# Mutations in a minibinder against a Nesterenkonia ASCH domain

The target is an ASCH domain-containing protein from Nesterenkonia, and the sequence used here may represent one domain of it.

Target sequence: MSDEIDSLPPLILGDAELQDQLVAAVLSGAKTATSSLHRSYVADDQPLPQPGRQRLLARDGSVAGVVEITDVQIMPISEITDEIAHAEGEGFVDVAAWRRAHEQFWGQVGESAGGSLPEDELIVVERLRLLPPAQTA

Its site is made up of helices, strands and loops, and mixes nonpolar side chains with acidic and basic ones. The binder is a 92-residue minibinder that initially has no reliably predicted position on the target.

Starting binder sequence: MRKVFTLPNGDRVTVEQVGSKLRVTVDSPSRGVASVEVDLEDQDVENIVVRPAPDANMIRVEFYQAKRGSPRTYEVERDESGELTVRRNKKI

This is the structural model for those sequences.
């Protein structure tokens, strides 16, 4: 079990203090979706996310838990729904709040030039759930 | 600018600015030397820190870019071929 966990790919959410908040949201069950820019995978020549287990990392690099990615959807930013916004687990009341936070984050971390994204910008939405703690294998 | 970090597992990590790029070099006693470069996107870096990860194949490079007003975090992982790859945090 623990050796299997160490071999899982890492899941990193947010940056700095936002990472602390997002990790806590996953651990509480409030966060069941995460979003990223499709173009970021193309720019970095990385494969798109796929369903499977990942090691949720705390800010200090320790494993906070194991998460299962249950679904991966790619959609234009104009098709993001209030349901997705709520599933982000940050208390977004609607898509407008979701959009402001995500556009700000992506600009801050250099995944976009900043400011509003075009309506056809492709978003990768991953559905996730925290798996229960496991005993040592 | 050039900083050297020694990690608990004995790896030595050198982080240095080379032109518009940040070069990260990992010298592992058991796995040899590998390097990767990160684009700084026309912004200077400050307060560079390298942290170990529980996975011996991964380190976290953290720094501050004043123009962005926030820290940045890159994870650097050594793949099966021994090459370093960089992952930026893309998700919230």
């Amino acid at each position: 079990m623990s050796d299997e966990i160490d071999s899982l790919p890492p899941l990193i959410l947010g940056d700095a203090e936002l990472q602390d908040q997002l990790v806590a949201a996953v651990l509480s069950g409030a966060k069941t979706a995460t979003s990223s820019l499709h173009r970021s995978y193309v720019a970095d020549d990385q494969p798109l996310p796929q369903p499977g287990r990942q090691r949720l990392l705390a800010r200090d690099g320790s494993v906070a838990g194991v998460v299962e990615i249950t679904d991966v959807q790619i959609m234009p930013i104009s098709e993001i729904t209030d349901e997705i916004a709520h599933a982000e687990g940050e208390g977004f009341v609607d898509v407008a709040a979701w959009r402001r936070a995500h556009e700000q984050f992506w600009g801050q971390v250099g995944e976009s030039a900043g400011g509003s994204l075009p309506e056809d910008e492709l978003i990768v939405v991953e559905r996730l759930r925290l798996l229960p703690p496991a005993q040592t294998a | 600018m050039r900083k050297v970090f020694t990690l608990p597992n004995g790896d030595r990590v050198t982080v240095e600015q080379v032109g518009s790029k940040l070069r990260v070099t990992v010298d592992s006693p058991s796995r040899g030397v590998a390097s990767v470069e990160v684009d700084l996107e026309d912004q200077d870096v400050e307060n560079i820190v390298v942290r170990p990860a529980p996975d011996a194949n991964m380190i976290r490079v953290e720094f501050y870019q004043a123009k962005r007003g926030s820290p940045r975090t890159y994870e650097v992982e050594r793949d099966e071929s021994g090459e370093l790859t960089v992952r930026r945090n893309k998700k919230i």

Each step mutates the baseline, the best design so far, and is compared with it. All structures, and all gains, losses and neutral effects, are computed rather than measured.

## Step 1: leucine in place of Ala53

By the model, leucine in place of Ala53 leaves the binder about as likely to bind. The mutation enlarges a nonpolar side chain in a binder loop, but neither version docks convincingly, so there are no contacts to compare. The baseline is unchanged.

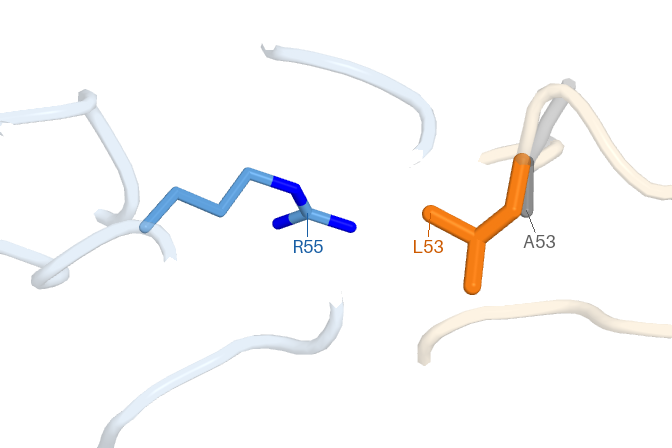
Leucine in place of Ala53 near the target's Arg55, with the old binder laid onto the new pose, the old side chain in gray, the new one in orange and target residues in blue. The close-ups each come from a single predicted structure, whose polar contacts are dashed; the description keeps to bonds found in a majority of the models.

## Step 2: lysine in place of Glu75

Lysine in place of Glu75 makes the design less likely to bind, by the model. It reverses a charge on the binder's seventh strand. The binding position is uncertain before and after, so contacts cannot explain the decline. Glu75 stays.

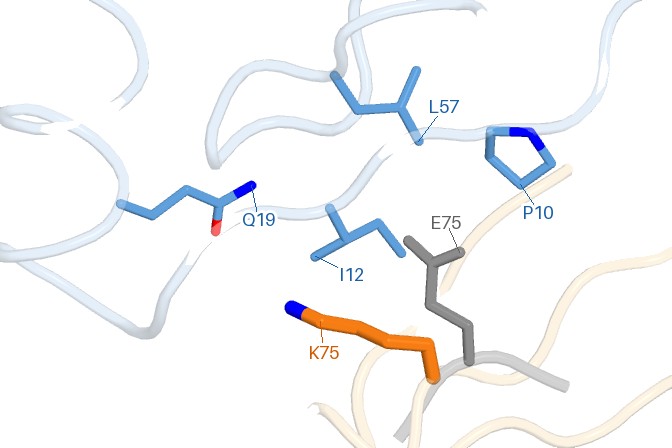
Lysine in place of Glu75, with the target's Pro10, Ile12, Gln19 and Leu57.

## Step 3: tyrosine in place of Arg87

With tyrosine in place of Arg87, the model finds binding more likely. A credible complex now emerges, in which Tyr87, on the eighth strand, rests against the target's Pro10 and Ile12. An aromatic ring probably suits these nonpolar loop residues better than a flexible, charged arginine does. This design becomes the baseline.

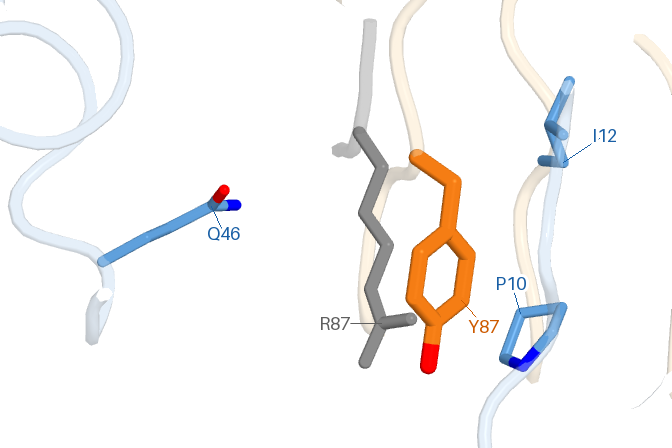
Tyrosine in place of Arg87, with the target's Pro10, Ile12 and Gln46.

## Step 4: phenylalanine in place of Arg88

Phenylalanine in place of Arg88 lowers the modelled likelihood of binding. In the baseline, this eighth-strand arginine forms salt bridges with the target's Asp44 and Glu111. With phenylalanine, the binder no longer has a dependable placement, plausibly because an uncharged ring cannot pair with those acids. Arg88 is retained.

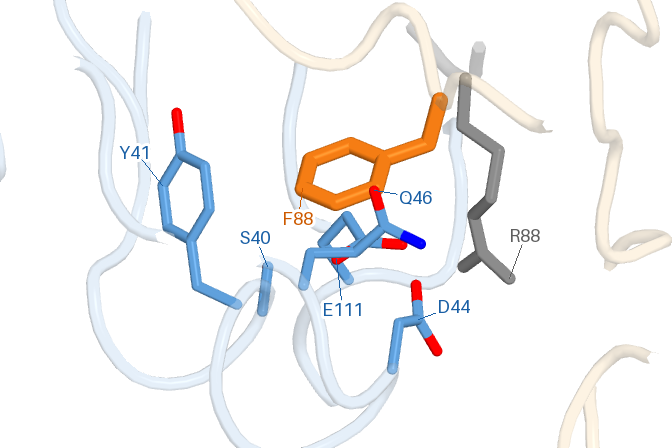
Phenylalanine in place of Arg88, with the target's Ser40, Tyr41, Asp44, Gln46 and Glu111.

## Step 5: asparagine in place of Met58 and histidine in place of Arg60

Asparagine in place of Met58, with histidine in place of Arg60, gives a design the model considers less likely to bind. Both positions lie on the sixth strand. Met58 grazes the target's Pro10, Arg55 and Leu57, while Arg60 hydrogen-bonds to the backbone of the target's Arg59 and lies against its Asp60.

The mutant's docking is uncertain. Losing either the nonpolar methionine or the long arginine could be responsible, and neither mutation is kept.

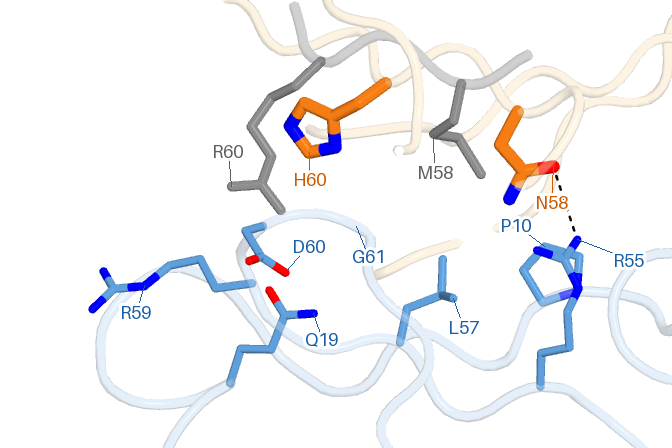
Asparagine in place of Met58 and histidine in place of Arg60, with target residues including Pro10, Leu57, Arg59 and Asp60.

## Step 6: alanine in place of Pro54

Alanine in place of Pro54 has little effect on the predicted likelihood of binding. Either residue in this binder loop sits against the target's Ser62, so that contact does not appear to need the proline ring. The baseline stands.

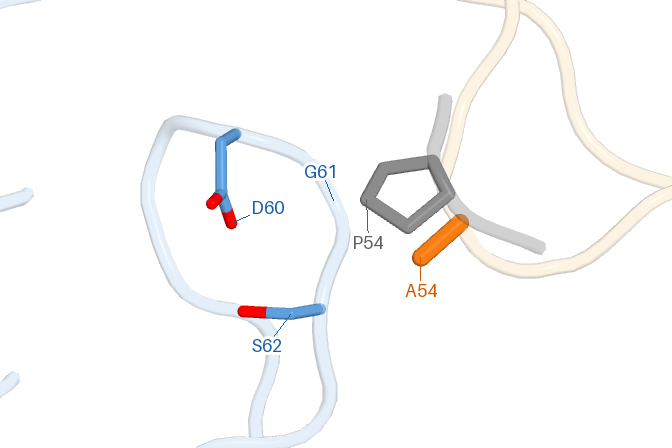
Alanine in place of Pro54, with the target's Asp60, Gly61 and Ser62.

## Step 7: leucine in place of Ala53 and valine in place of Ser70

Combining leucine in place of Ala53 with valine in place of Ser70 yields a binder more likely to bind, by the model. Leu53 meets the target's Gly61, as alanine does. On the seventh strand, Ser70's hydrogen bond to the target's Gln108 gives way to a glancing contact from valine.

Elsewhere, Pro54 gains contact with the target's Gly61, Met58 settles against its Leu57, and Asp55 is no longer near the like charge of its Asp6. A better overall fit may explain the gain. Leucine's neutral result in step 1 comes from a binder that does not dock reliably, so it cannot assign the credit here. Both mutations enter the baseline.

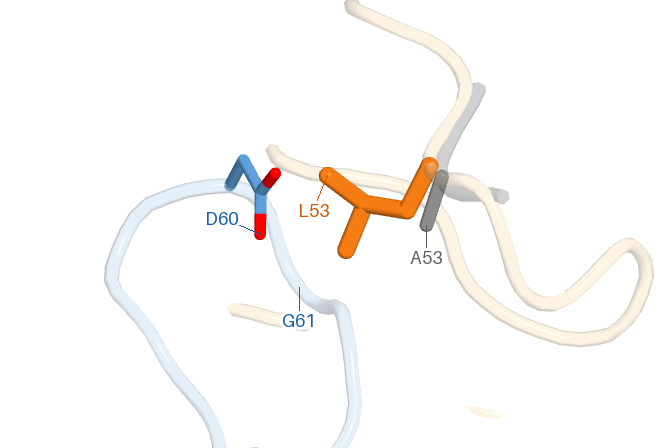
Leucine in place of Ala53, with the target's Asp60 and Gly61.

## Step 8: tyrosine in place of Glu75

The model rates the design with tyrosine in place of Glu75 as more likely to bind. Both side chains contact the target's Ile12, and the binder's Arg72 gains a salt bridge with the target's Glu111. An aromatic ring is probably a better neighbor for isoleucine than a charged group is, a reading consistent with lysine's poorer result in step 2. Tyr75 is carried forward.

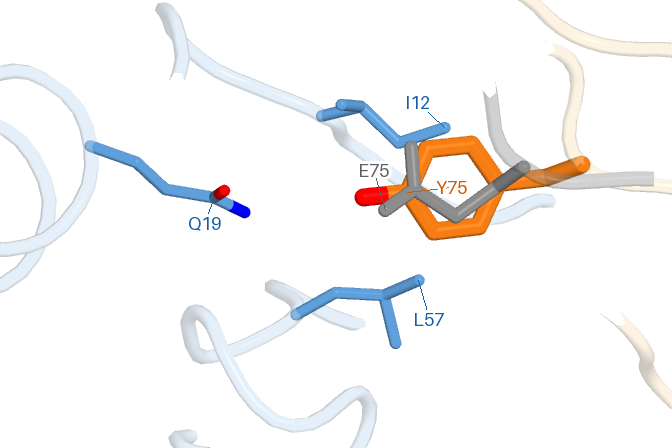
Tyrosine in place of Glu75, with the target's Ile12, Gln19 and Leu57.

## Step 9: phenylalanine in place of Leu53 and histidine in place of Tyr87

Phenylalanine in place of Leu53 and histidine in place of Tyr87 together make predicted binding less likely. Phe53 extends the contact from the target's Gly61 to its Asp60, and His87 still meets its Pro10. Arg60 gains a salt bridge with the target's Asp15, but Asp55 loses one with the target's Arg55. Arg60 and Arg72 also lose hydrogen bonds to the target backbone at Arg59 and Val109, respectively.

The bulkier loop residue may shift the binder, or the smaller, more polar histidine may cover proline less well. The two effects cannot be separated, and the baseline remains.

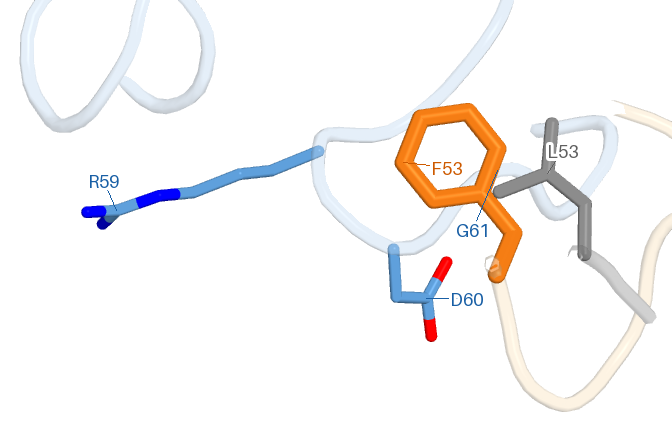
Phenylalanine in place of Leu53, with the target's Arg59, Asp60 and Gly61.

## Step 10: tyrosine in place of Glu77 and lysine in place of Arg88

With tyrosine in place of Glu77 and lysine in place of Arg88, the design is less likely to bind in the model. On the seventh strand, position 77 trades a salt bridge with the target's Arg55 for contact with its Pro9 and Pro10. Lys88 touches the target's Asp44 and Gln46 but lacks arginine's salt bridges to Asp44 and Glu111.

The binder's Asp55 also loses its pairing with the target's Arg55. New contacts elsewhere apparently do not offset the lost charge pairs, although neither mutation is isolated. Both are discarded.

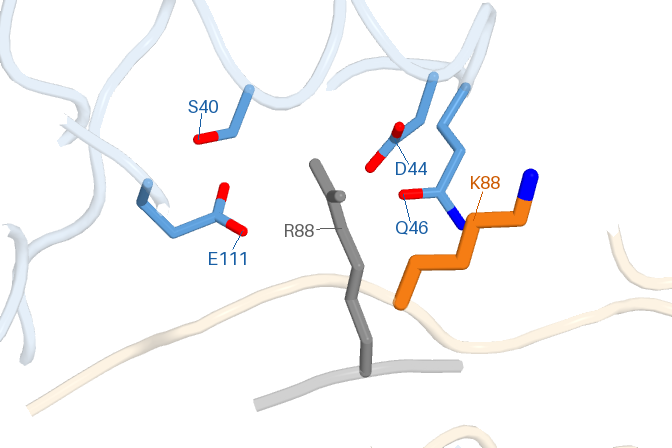
Lysine in place of Arg88, with the target's Ser40, Asp44, Gln46 and Glu111.

## Step 11: histidine in place of Arg72 and of Lys91

Histidine in place of both Arg72 and Lys91 leaves the binder less likely to bind, by the model. His72 keeps the hydrogen bond to the backbone of the target's Val109 but loses the salt bridge with its Glu111. In the binder's terminal loop, His91 keeps the backbone bond to the target's Gly14 and replaces the salt bridge to its Glu126 with a hydrogen bond.

His91 also hydrogen-bonds to the target's Tyr41 and touches its Leu11, Leu13, Thr34 and Ser36. This broader contact may not repay the loss of charge, since histidine is mostly neutral at physiological pH. Arg72 and Lys91 both stay.

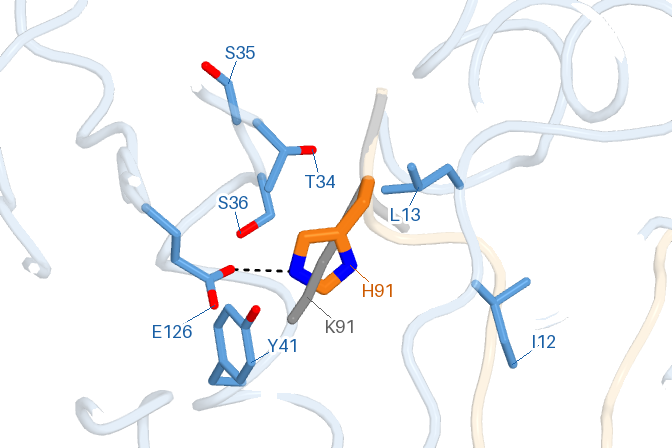
Histidine in place of Lys91, with target residues including Leu13, Thr34, Ser36, Tyr41 and Glu126.

## Step 12: serine in place of Arg68 and phenylalanine in place of Arg88

The predicted likelihood of binding falls with serine in place of Arg68 and phenylalanine in place of Arg88. Arg68 reaches from a loop to hydrogen-bond with the backbone of the target's Gly110, whereas the short serine makes no lasting contact. Phe88 lies against the target's Asp44 and Gln46 without arginine's salt bridges.

Step 4 suggests that phenylalanine alone could account for the decline, leaving serine's share unknown. The baseline is unchanged.

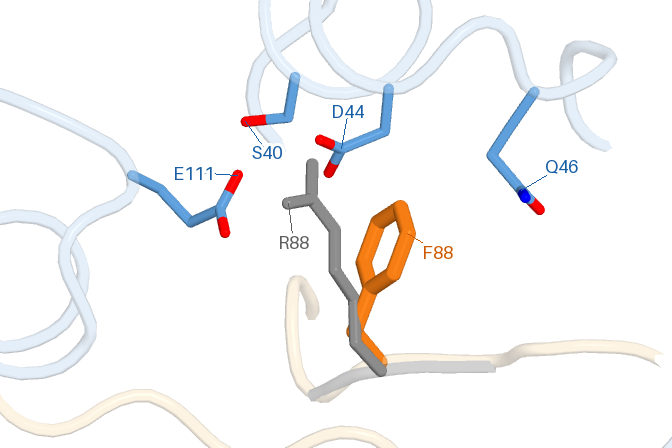
Phenylalanine in place of Arg88, with the target's Ser40, Asp44, Gln46 and Glu111.

## Step 13: alanine in place of Val86

Alanine in place of Val86 is less likely to bind, according to the model. This eighth-strand valine only brushes the target's Gln46, and alanine makes a backbone hydrogen bond to it. Asn89 gains a bond to the backbone of the target's Gly14, while Arg72 and Lys90 lose interactions with its Glu111.

The local contacts do not explain the decline. Valine favors strand structure more than alanine does, so it may help position its neighbors. Val86 is kept.

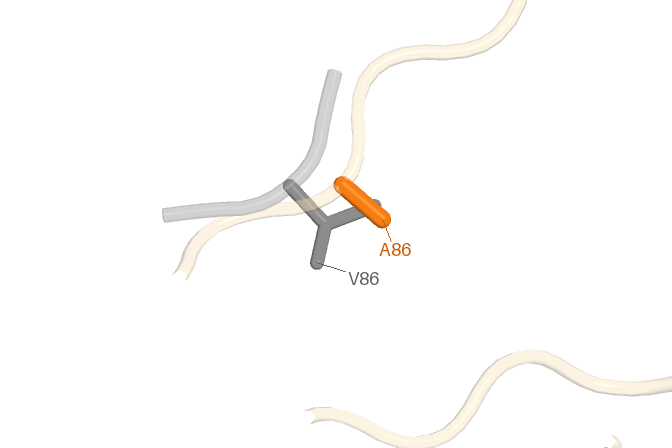
Alanine in place of Val86, with no target residue close enough to be drawn.

## Step 14: alanine in place of Pro54 and valine in place of Lys90

Alanine in place of Pro54, together with valine in place of Lys90, makes the design more likely to bind, by the model. Ala54 keeps contact with the target's Ser62, exchanges its Gly61 for its Asp60, and forms a backbone-to-backbone hydrogen bond with that aspartate. Unlike proline, alanine has a backbone NH to donate. The binder's Arg60 switches from the backbone of the target's Arg59 to a salt bridge with its Asp15.

In the terminal loop, Val90 gives up lysine's interactions with the target's Tyr41, Asp44 and Gln46. It fits against the target's Ser40 and Glu111 and retains the backbone hydrogen bond to its Trp106. The neutral result of step 6 hints that valine contributes, but the baseline has since changed and the credit is unresolved. Both mutations are adopted.

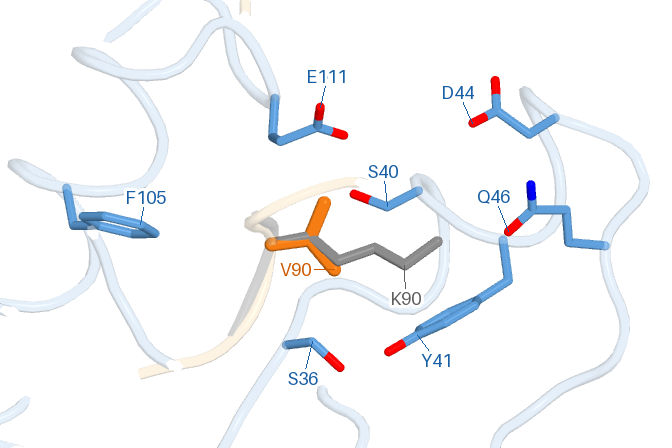
Valine in place of Lys90, with target residues including Ser40, Tyr41, Asp44, Gln46 and Glu111.

## Step 15: proline in place of Asp39

With proline in place of Asp39, the modelled chance of binding is about the same. Neither residue at this fourth-strand position stays in contact with the target, which probably explains the indifference. Asp39 remains.

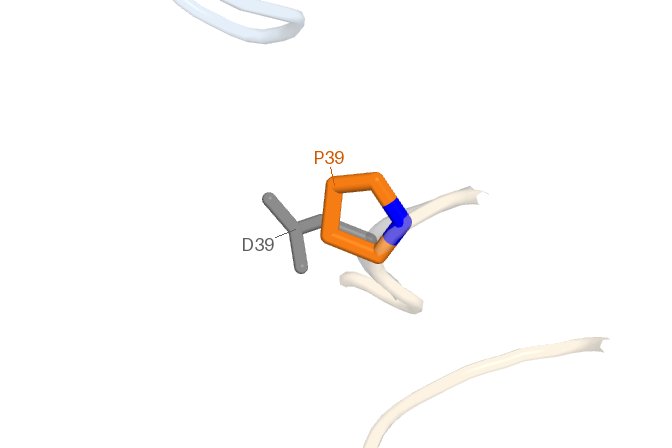
Proline in place of Asp39, with no target residue close enough to be drawn.

## Step 16: glutamate in place of Arg51 and arginine in place of Tyr74

Glutamate in place of Arg51 and arginine in place of Tyr74 leave the design about as likely to bind, by the model. These positions, on the fifth and seventh strands, have no persistent target contact before or after. Arg60 returns from the target's Asp15 to the backbone of its Arg59, and Arg68 and Arg72 lose their bonds to its Gly110 and Glu111, respectively. Those particular bonds therefore seem dispensable here. The baseline stands.

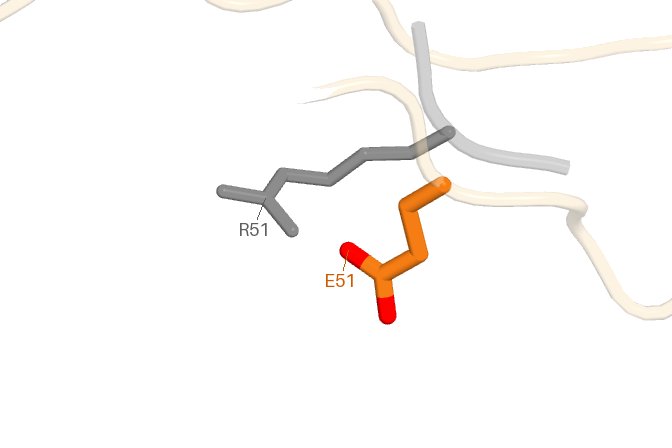
Glutamate in place of Arg51, with no target residue close enough to be drawn.

## The final design

The best design is that of step 14, which differs from the start by Leu53, Ala54, Val70, Tyr75, Tyr87 and Val90. By the model, it is far more likely to bind than the starting design, and its interface is predicted with confidence.

Final binder sequence: MRKVFTLPNGDRVTVEQVGSKLRVTVDSPSRGVASVEVDLEDQDVENIVVRPLADANMIRVEFYQAKRGVPRTYYVERDESGELTVYRNVKI

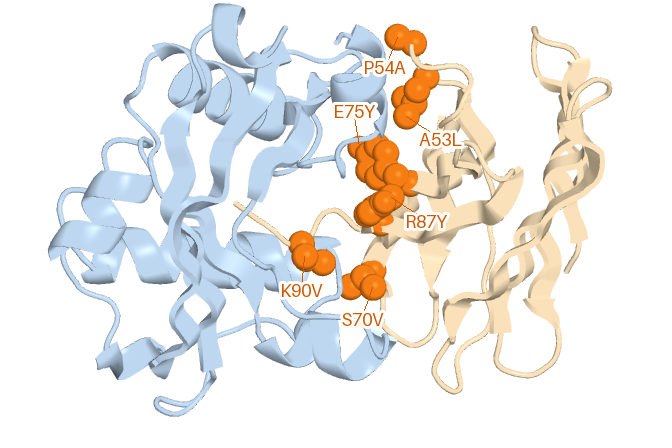
The final complex, with the target in pale blue, the binder in pale orange and the side chains that differ from the start as orange spheres.

## What this target wants from a binder

The predictions favor aromatic and nonpolar side chains over the target's Pro10, Ile12 and Leu57. Tyrosines at binder positions 75 and 87 have the clearest support, each improving the design as a single mutation, and Met58 lies alongside.

They also favor complementary charges. Arg88 pairs with the target's Asp44 and Glu111, and every design replacing it fares worse, even with lysine. Lys91 pairs with the target's Glu126, and Asp55 and Glu77 with its Arg55, although these binder residues are not tested singly. The bonds made by Arg60, Arg68 and Arg72 appear more adjustable.

Uncharged residues of modest size complete the modelled interface. Leu53 and Ala54 meet the target's Asp60 to Ser62 loop, Val70 its Gly110, and Val90 its Ser40 and Glu111, though all arrive in paired mutations. The unmutated Ile92 nestles against the target's Leu22, His102 and Phe105 and makes backbone bonds to its Thr34 and Ser35.

The predictions disfavor charged residues at positions 75 and 87, shrinking Val86 to alanine, and exchanging the salt bridges of positions 77, 88 and 91 for ring contacts. The mutations tried away from the interface, at positions 39, 51 and 74, offer no predicted gain.